# Mutating a minibinder against a DUF6883 domain-containing protein

The target is a DUF6883 domain-containing protein from Cyanophyceae.

Target sequence: MKLKEIVSDLFIDPRKLAEYALNSDNPAGSDKAIIFQRRLGFDRENYELLLAQISAKTLDAEAILGLNDKHGQRYTVDLEIVGTQGQQEIVRTGWIVEPGSNVARLVTLFVRR

Starting binder sequence: QPLTPEQERAKILFEMLKDAMFALWKRHGMGTEAEFEKFVRGVKYTLAALRKMFKDFFRRLERTKERKRRAAAQ

Folding the sequences together gives this model.
């Protein structure tokens, strides 16, 4: 089941990419940021290229059903992402669809091992 | 003139994303196919040029979404 069969649009907060997932100085996510830089070459200076690929690919990708609670229904979407030097890695993205919403909001991402 | 290794990598990135960008272009009614081809035409294969193109693309995408949201509220 593709994510586009569930939602009509995505919401990606650019601050979540720049400050939490790609910021090696942020203690909460520094290991993920280091791996993004090492494996794909993404950082706060070029995060738009990661944003572009996630935005372009996610609706057409397979959605894996996750937890449902009072905050909404969660989905996991694995994406093939191309790095700044042509590297190819799988990035696991986590999404939530709040009750009554037709928009999936990005809540987590990391390079899958 | 042959591309540098950096330009070859940027070209690969651009080619892999072009079809997905066009799918978004169509899904959100961002313009005609000819306008999309004009939008991507002549993009230089540098990281800076691709960043600018992607930034411009997402700006246009967001303006399109905003316009649709306003129309639905009318």
């Amino acid at each position: 089941m593709k994510l586009k069969e569930i939602v009509s649009d995505l919401f990606i907060d650019p601050r979540k990419l720049a400050e939490y997932a790609l910021n090696s100085d942020n203690p909460a996510g520094s290991d993920k940021a280091i791996i993004f830089q090492r494996r794909l070459g993404f950082d706060r200076e070029n995060y738009e290229l990661l944003l572009a690929q996630i935005s372009a690919k996610t609706l057409d990708a397979e959605a894996i059903l996750g937890l449902n609670d009072k905050h909404g229904q969660r989905y996991t979407v694995d994406l093939e992402i191309v790095g700044t030097q042509g590297q190819q890695e799988i990035v696991r993205t986590g999404w939530i669809v709040e009750p009554g919403s037709n928009v999936a909001r990005l809540v987590t991402l990391f390079v899958r091992r | 003139q042959p591309l540098t290794p950096e330009q070859e990598r940027a070209k690969i990135l651009f080619e892999m994303l072009k079809d997905a960008m066009f799918a978004l272009w169509k899904r959100h009614g961002m313009g005609t196919e000819a306008e999309f081809e004009k939008f991507v035409r002549g993009v230089k294969y540098t990281l800076a040029a691709l960043r600018k193109m992607f930034k411009d693309f997402f700006r246009r995408l967001e303006r399109t979404k905003e316009r649709k949201r306003r129309a639905a509220a009318q």

All structures and binding changes described here are computational predictions, not experimental observations.

## 1. Arg27Lys

Arg27Lys is likely a setback relative to the starting binder, which remains the template. Arg27, in the binder's first helix, forms a salt bridge with target Asp60 and lies near target Lys4. The mutant cannot be placed reliably on the target. Since lysine keeps the positive charge, arginine's reach or its broader hydrogen-bonding group may be what matters.

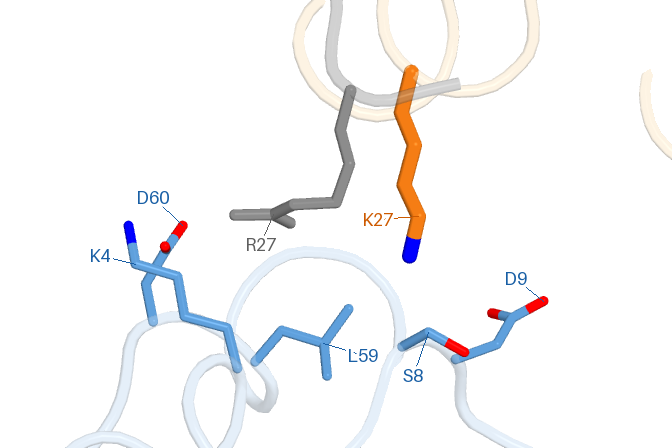
Arg27Lys, with the old side chain in gray, the new one in orange, and target Lys4, Leu59 and Asp60 among the residues in blue. Each close-up shows one of several predicted models, with close polar atoms joined by dashes; only those that persist from model to model count as bonds in the text.

## 2. Lys65Val

Carrying Lys65Val, the binder is probably weaker than the template. Lys65, in the third helix, rests against target Asp9 and pairs with its charge. Valine is short and neutral, so losing the salt bridge may explain why no dependable binding arrangement emerges.

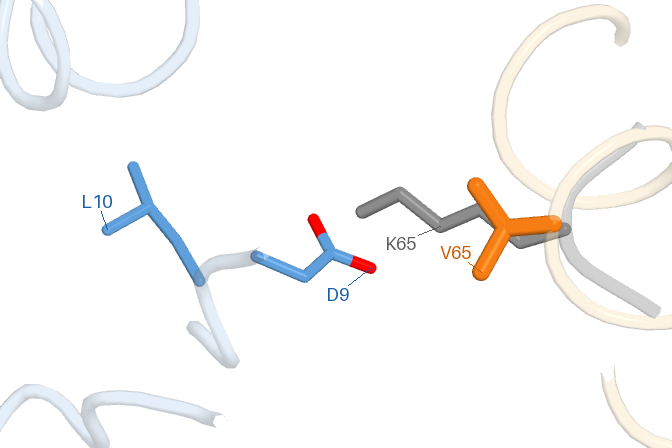
Lys65Val, laid onto the template's pose, beside target Asp9 and Leu10.

## 3. Thr46Ser

Here Thr46Ser is predicted to keep binding steady. Neither residue makes a lasting target contact from this binder loop, so the methyl group that serine lacks appears dispensable. Binder Leu47 loses its contact with target Leu49 at no evident cost, and the template is retained.

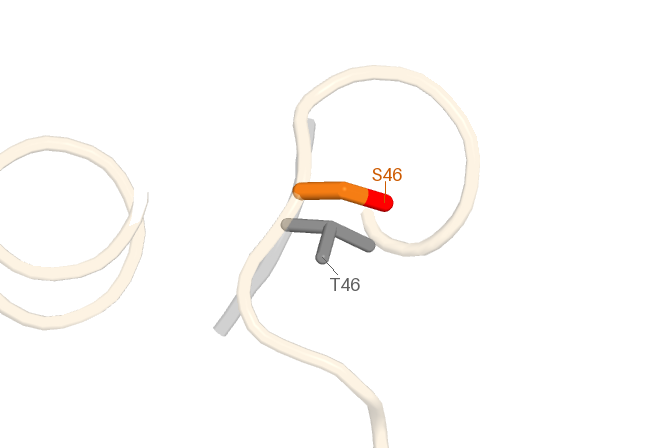
Thr46Ser, with no target residue near enough to be drawn.

## 4. Leu24Val

In the Leu24Val mutant, predicted recognition of the target is poorer. Leu24, in the first helix, lies against target Ala56. Valine is also hydrophobic, but it is shorter and less suited to a helix. Either could contribute, though the modelled complex is too uncertain to tell.

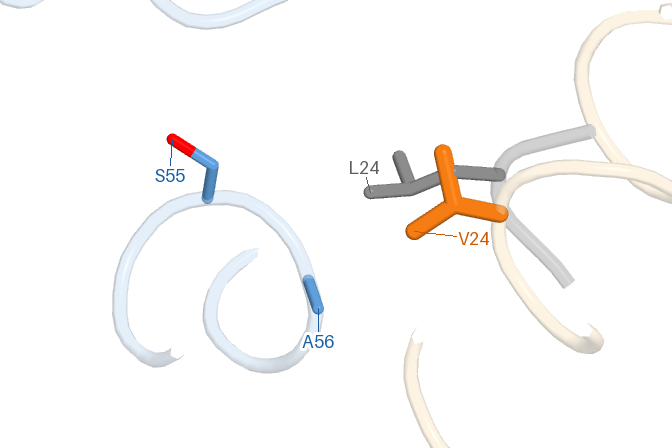
Leu24Val beside target Ser55 and Ala56.

## 5. Phe58Met

Phe58Met is likely a wash and is not kept. Phe58, in the third helix, covers target Ala52 and Ser55, whereas methionine finds no consistent partner. Meanwhile, binder Phe54 trades target Leu49 for Glu48 and Leu51, and binder Leu17 and Leu47 lose contacts. The repacking around Phe54 may offset these losses.

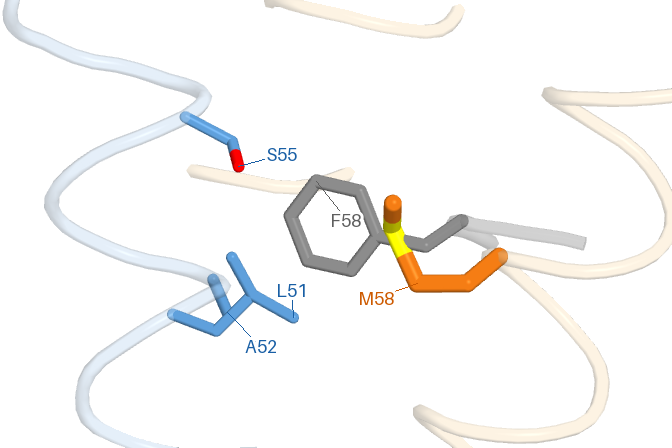
Phe58Met beside target Leu51, Ala52 and Ser55.

## 6. Leu13Gly

With Leu13Gly, the binder is expected to bind more weakly than the template. Leu13, in the first helix, makes a hydrophobic contact with Val82 on a target strand. Glycine removes the side chain and tends to loosen helices, which together could explain why the mutant has no well-defined placement.

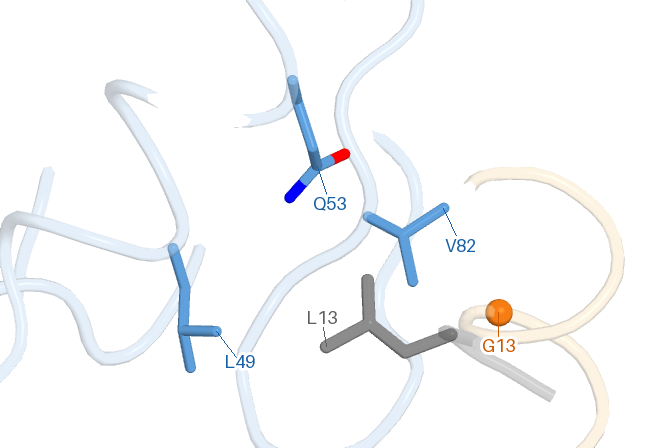
Leu13Gly, laid onto the template's pose, with target Leu49, Gln53 and Val82.

## 7. Arg27Glu

Arg27Glu lowers predicted binding. A negative side chain replaces the partner of target Asp60, and the model settles on no convincing complex. Repulsion is plausible, but lysine also fares poorly, so the common cause seems to be the loss of arginine itself.

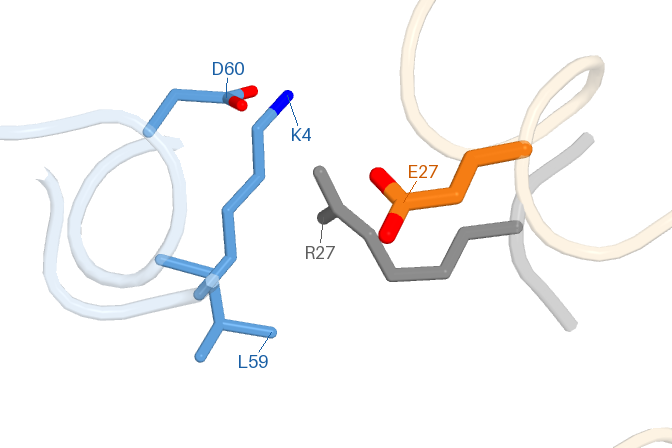
Arg27Glu with target Lys4, Leu59 and Asp60.

## 8. Leu50Asn

In the Leu50Asn mutant, computed recognition is better, and it becomes the template. Leu50, in the third helix, only grazes target Leu49, and asparagine makes no persistent contact.

The binder does, however, shift on the target. Its Met16 and Leu17 now meet target Leu49, while its Leu13 moves from target Val82 to Thr84. Binder Leu17 leaves target Gln53, and binder Leu47 leaves target Leu49. The benefit is probably indirect, with the first helix taking over the burial of that hydrophobic target residue.

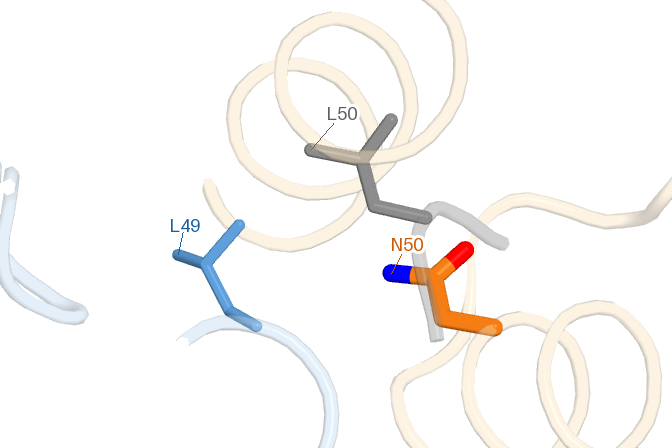
Leu50Asn beside target Leu49.

## 9. Phe58Ser

Phe58Ser is likely a step backward. In the shifted template, binder Phe58 sits against target Pro14 and Leu51, nonpolar partners that small, polar serine does not engage. The binder moves again, separating its Met16 from target Leu49, its Ala20 from target Ala52, and ending the packing of its Arg51 against target Glu48. The ring may help hold this particular arrangement.

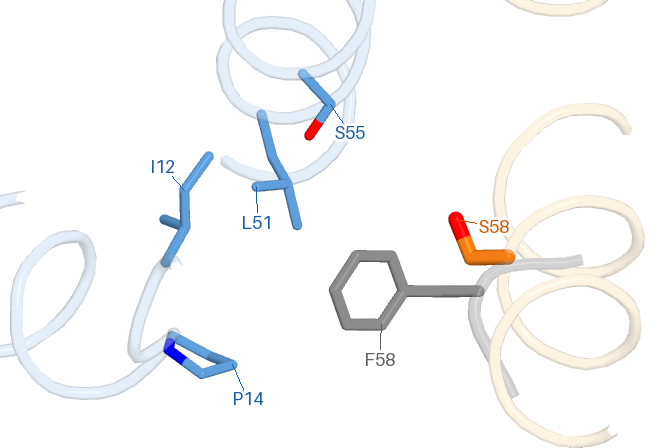
Phe58Ser with target Ile12, Pro14, Leu51 and Ser55.

## 10. Ala23Thr

Carrying Ala23Thr, the binder is predicted to be stronger than the template, and the mutation is kept. Ala23, in the first helix, scarcely reaches target Ala56, whereas the larger threonine fits against it. One turn along, binder Arg27 gains hydrogen bonds to the backbone of target Ser55 and Ala56. Closer packing and these polar contacts plausibly act together.

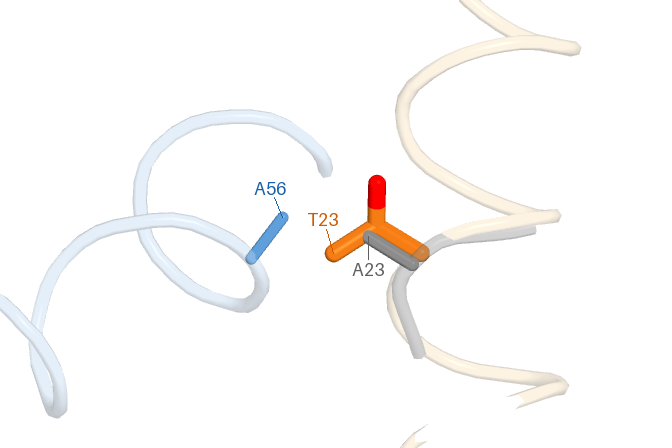
Ala23Thr beside target Ala56.

## 11. Phe54Val

Here Phe54Val raises predicted binding by a large margin and joins Leu50Asn and Ala23Thr in the template. Phe54, in the third helix, contacts target Glu48, Leu51 and Ala52; valine sits against Glu48 and Leu49.

Across the interface, binder Arg9 gains a hydrogen bond to target Gln85, while binder Ile12 and Leu13 meet target Gly86 and Val82, respectively. A smaller side chain against the target helix may let the binder's first helix settle onto this strand and loop. That apparently outweighs some lost packing and the broken salt bridge between binder Arg27 and target Asp60.

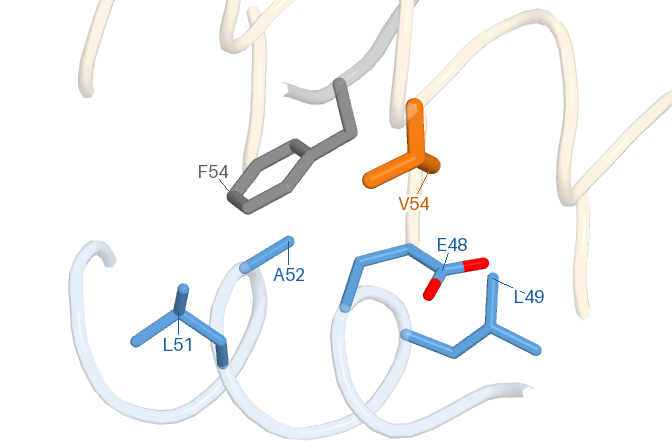
Phe54Val with target Glu48, Leu49, Leu51 and Ala52.

## 12. Met16Leu

The Met16Leu mutant is modelled as recognizing the target less well. Both side chains reach from the first helix to target Gln53 and Val82, but binder Ile12 loses target Gly86 and binder Leu13 loses target Val82. Branched leucine may accommodate its neighbours less readily than flexible methionine. A new salt bridge from binder Lys55 to target Glu48 does not make up the difference.

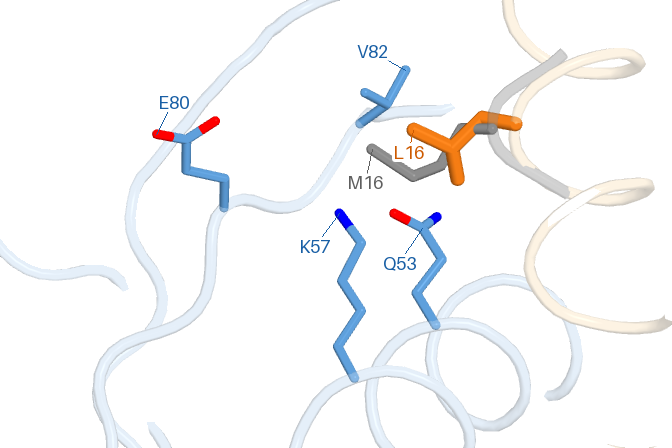
Met16Leu with target Gln53, Lys57, Glu80 and Val82.

## 13. Phe58Ser

On the current template, Phe58Ser is likely neutral, and phenylalanine stays. Serine gives up the ring's contacts with target Glu48, Leu51 and Ala52, while binder Met16 picks up target Lys57. The same mutation is harmful in mutant 9, which suggests that a binder carrying Thr23 and Val54 depends less on this ring.

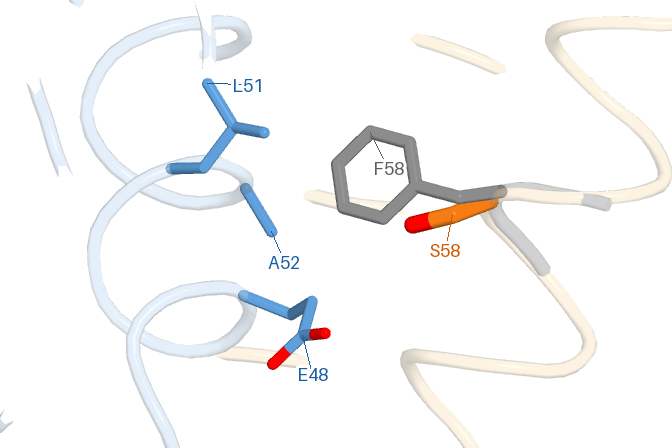
Phe58Ser with target Glu48, Leu51 and Ala52.

## 14. Ala20Leu

With Ala20Leu, the binder is expected to be weaker than the template. Ala20, in the first helix, lightly brushes target Ala52, Gln53 and Ala56. Leucine presses against target Gln53, Ala56 and Lys57, but binder Ile12 and Leu13 lose their hold on target Val82, Thr84 and Gly86. The extra bulk probably props the helix away from that surface, so added local contact comes at a net cost.

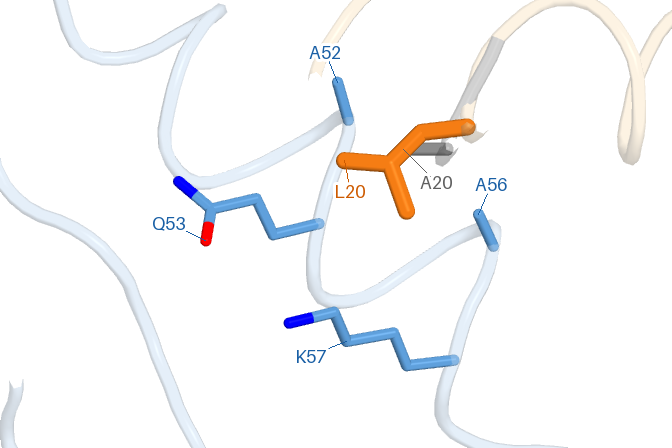
Ala20Leu with target Ala52, Gln53, Ala56 and Lys57.

## 15. Arg9Gln

Arg9Gln leaves computed binding about level and is not adopted. Arg9, early in the first helix, both lies against target Gln85 and hydrogen-bonds to it. Glutamine preserves only the packing, suggesting that the hydrogen bond and the positive charge add little.

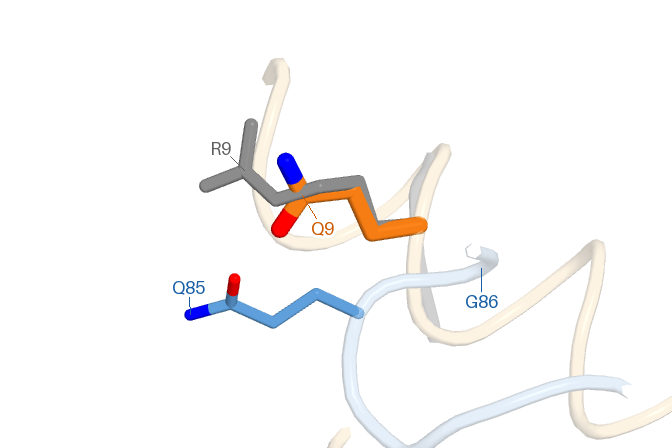
Arg9Gln beside target Gln85 and Gly86.

## 16. Leu47Thr

In the Leu47Thr mutant, predicted recognition is intact, and the template stands. Leu47, in the third helix, leans on target Thr84, while threonine only skims Thr84 and Gln85. Binder Leu13 gains target Gly83, and binder Lys55 replaces Arg51 in the salt bridge to target Glu48. These exchanges appear to balance.

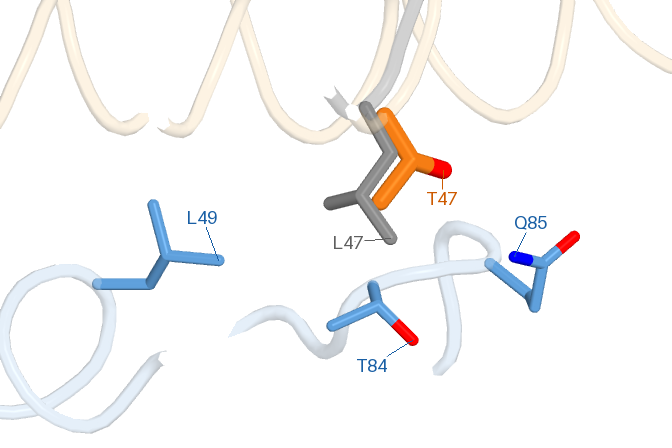
Leu47Thr with target Leu49, Thr84 and Gln85.

## What the target wants from a binder

The best design combines Ala23Thr, Leu50Asn and Phe54Val. It is predicted to bind far better than the starting binder, with a confidently modelled interface.

Final binder sequence: QPLTPEQERAKILFEMLKDAMFTLWKRHGMGTEAEFEKFVRGVKYTLAANRKMVKDFFRRLERTKERKRRAAAQ

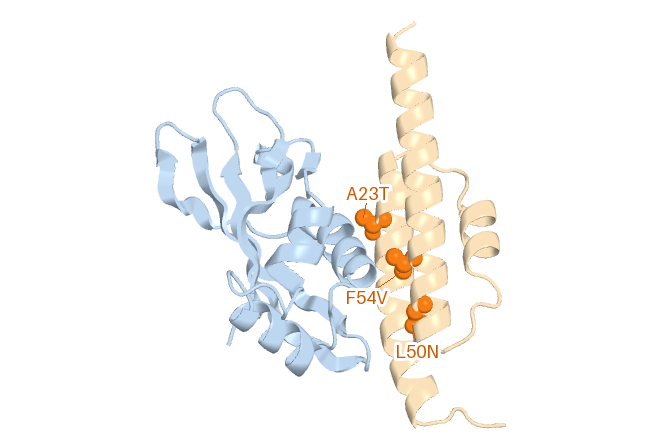
The final complex, with the target in pale blue, the binder in pale orange and the side chains that differ from the start as orange spheres.

The predictions favor a first helix whose side chains are closely sized to the target. Hydrophobic Leu13 and flexible Met16 cover target Val82, and Leu17 meets target Leu49. Position 20 stays small, while Thr23 and Leu24 surround target Ala56. At position 27, arginine is preferred and hydrogen-bonds to the target backbone.

On the third helix, they favor asparagine over leucine at 50 and, most strongly, compact valine over phenylalanine at 54. Binder Arg51 and Lys55 supply positive charge beside target Glu48. Binder positions 9, 46 and 47 tolerate the polar replacements tried, and the value of Phe58 depends on the surrounding sequence.

The predictions disfavor bulk at binder position 20, leucine at 16, shortening Leu13 or Leu24, and lysine or glutamate at 27. Valine at 65 is also unfavorable in the starting binder, although Lys65 is not among the final contacts.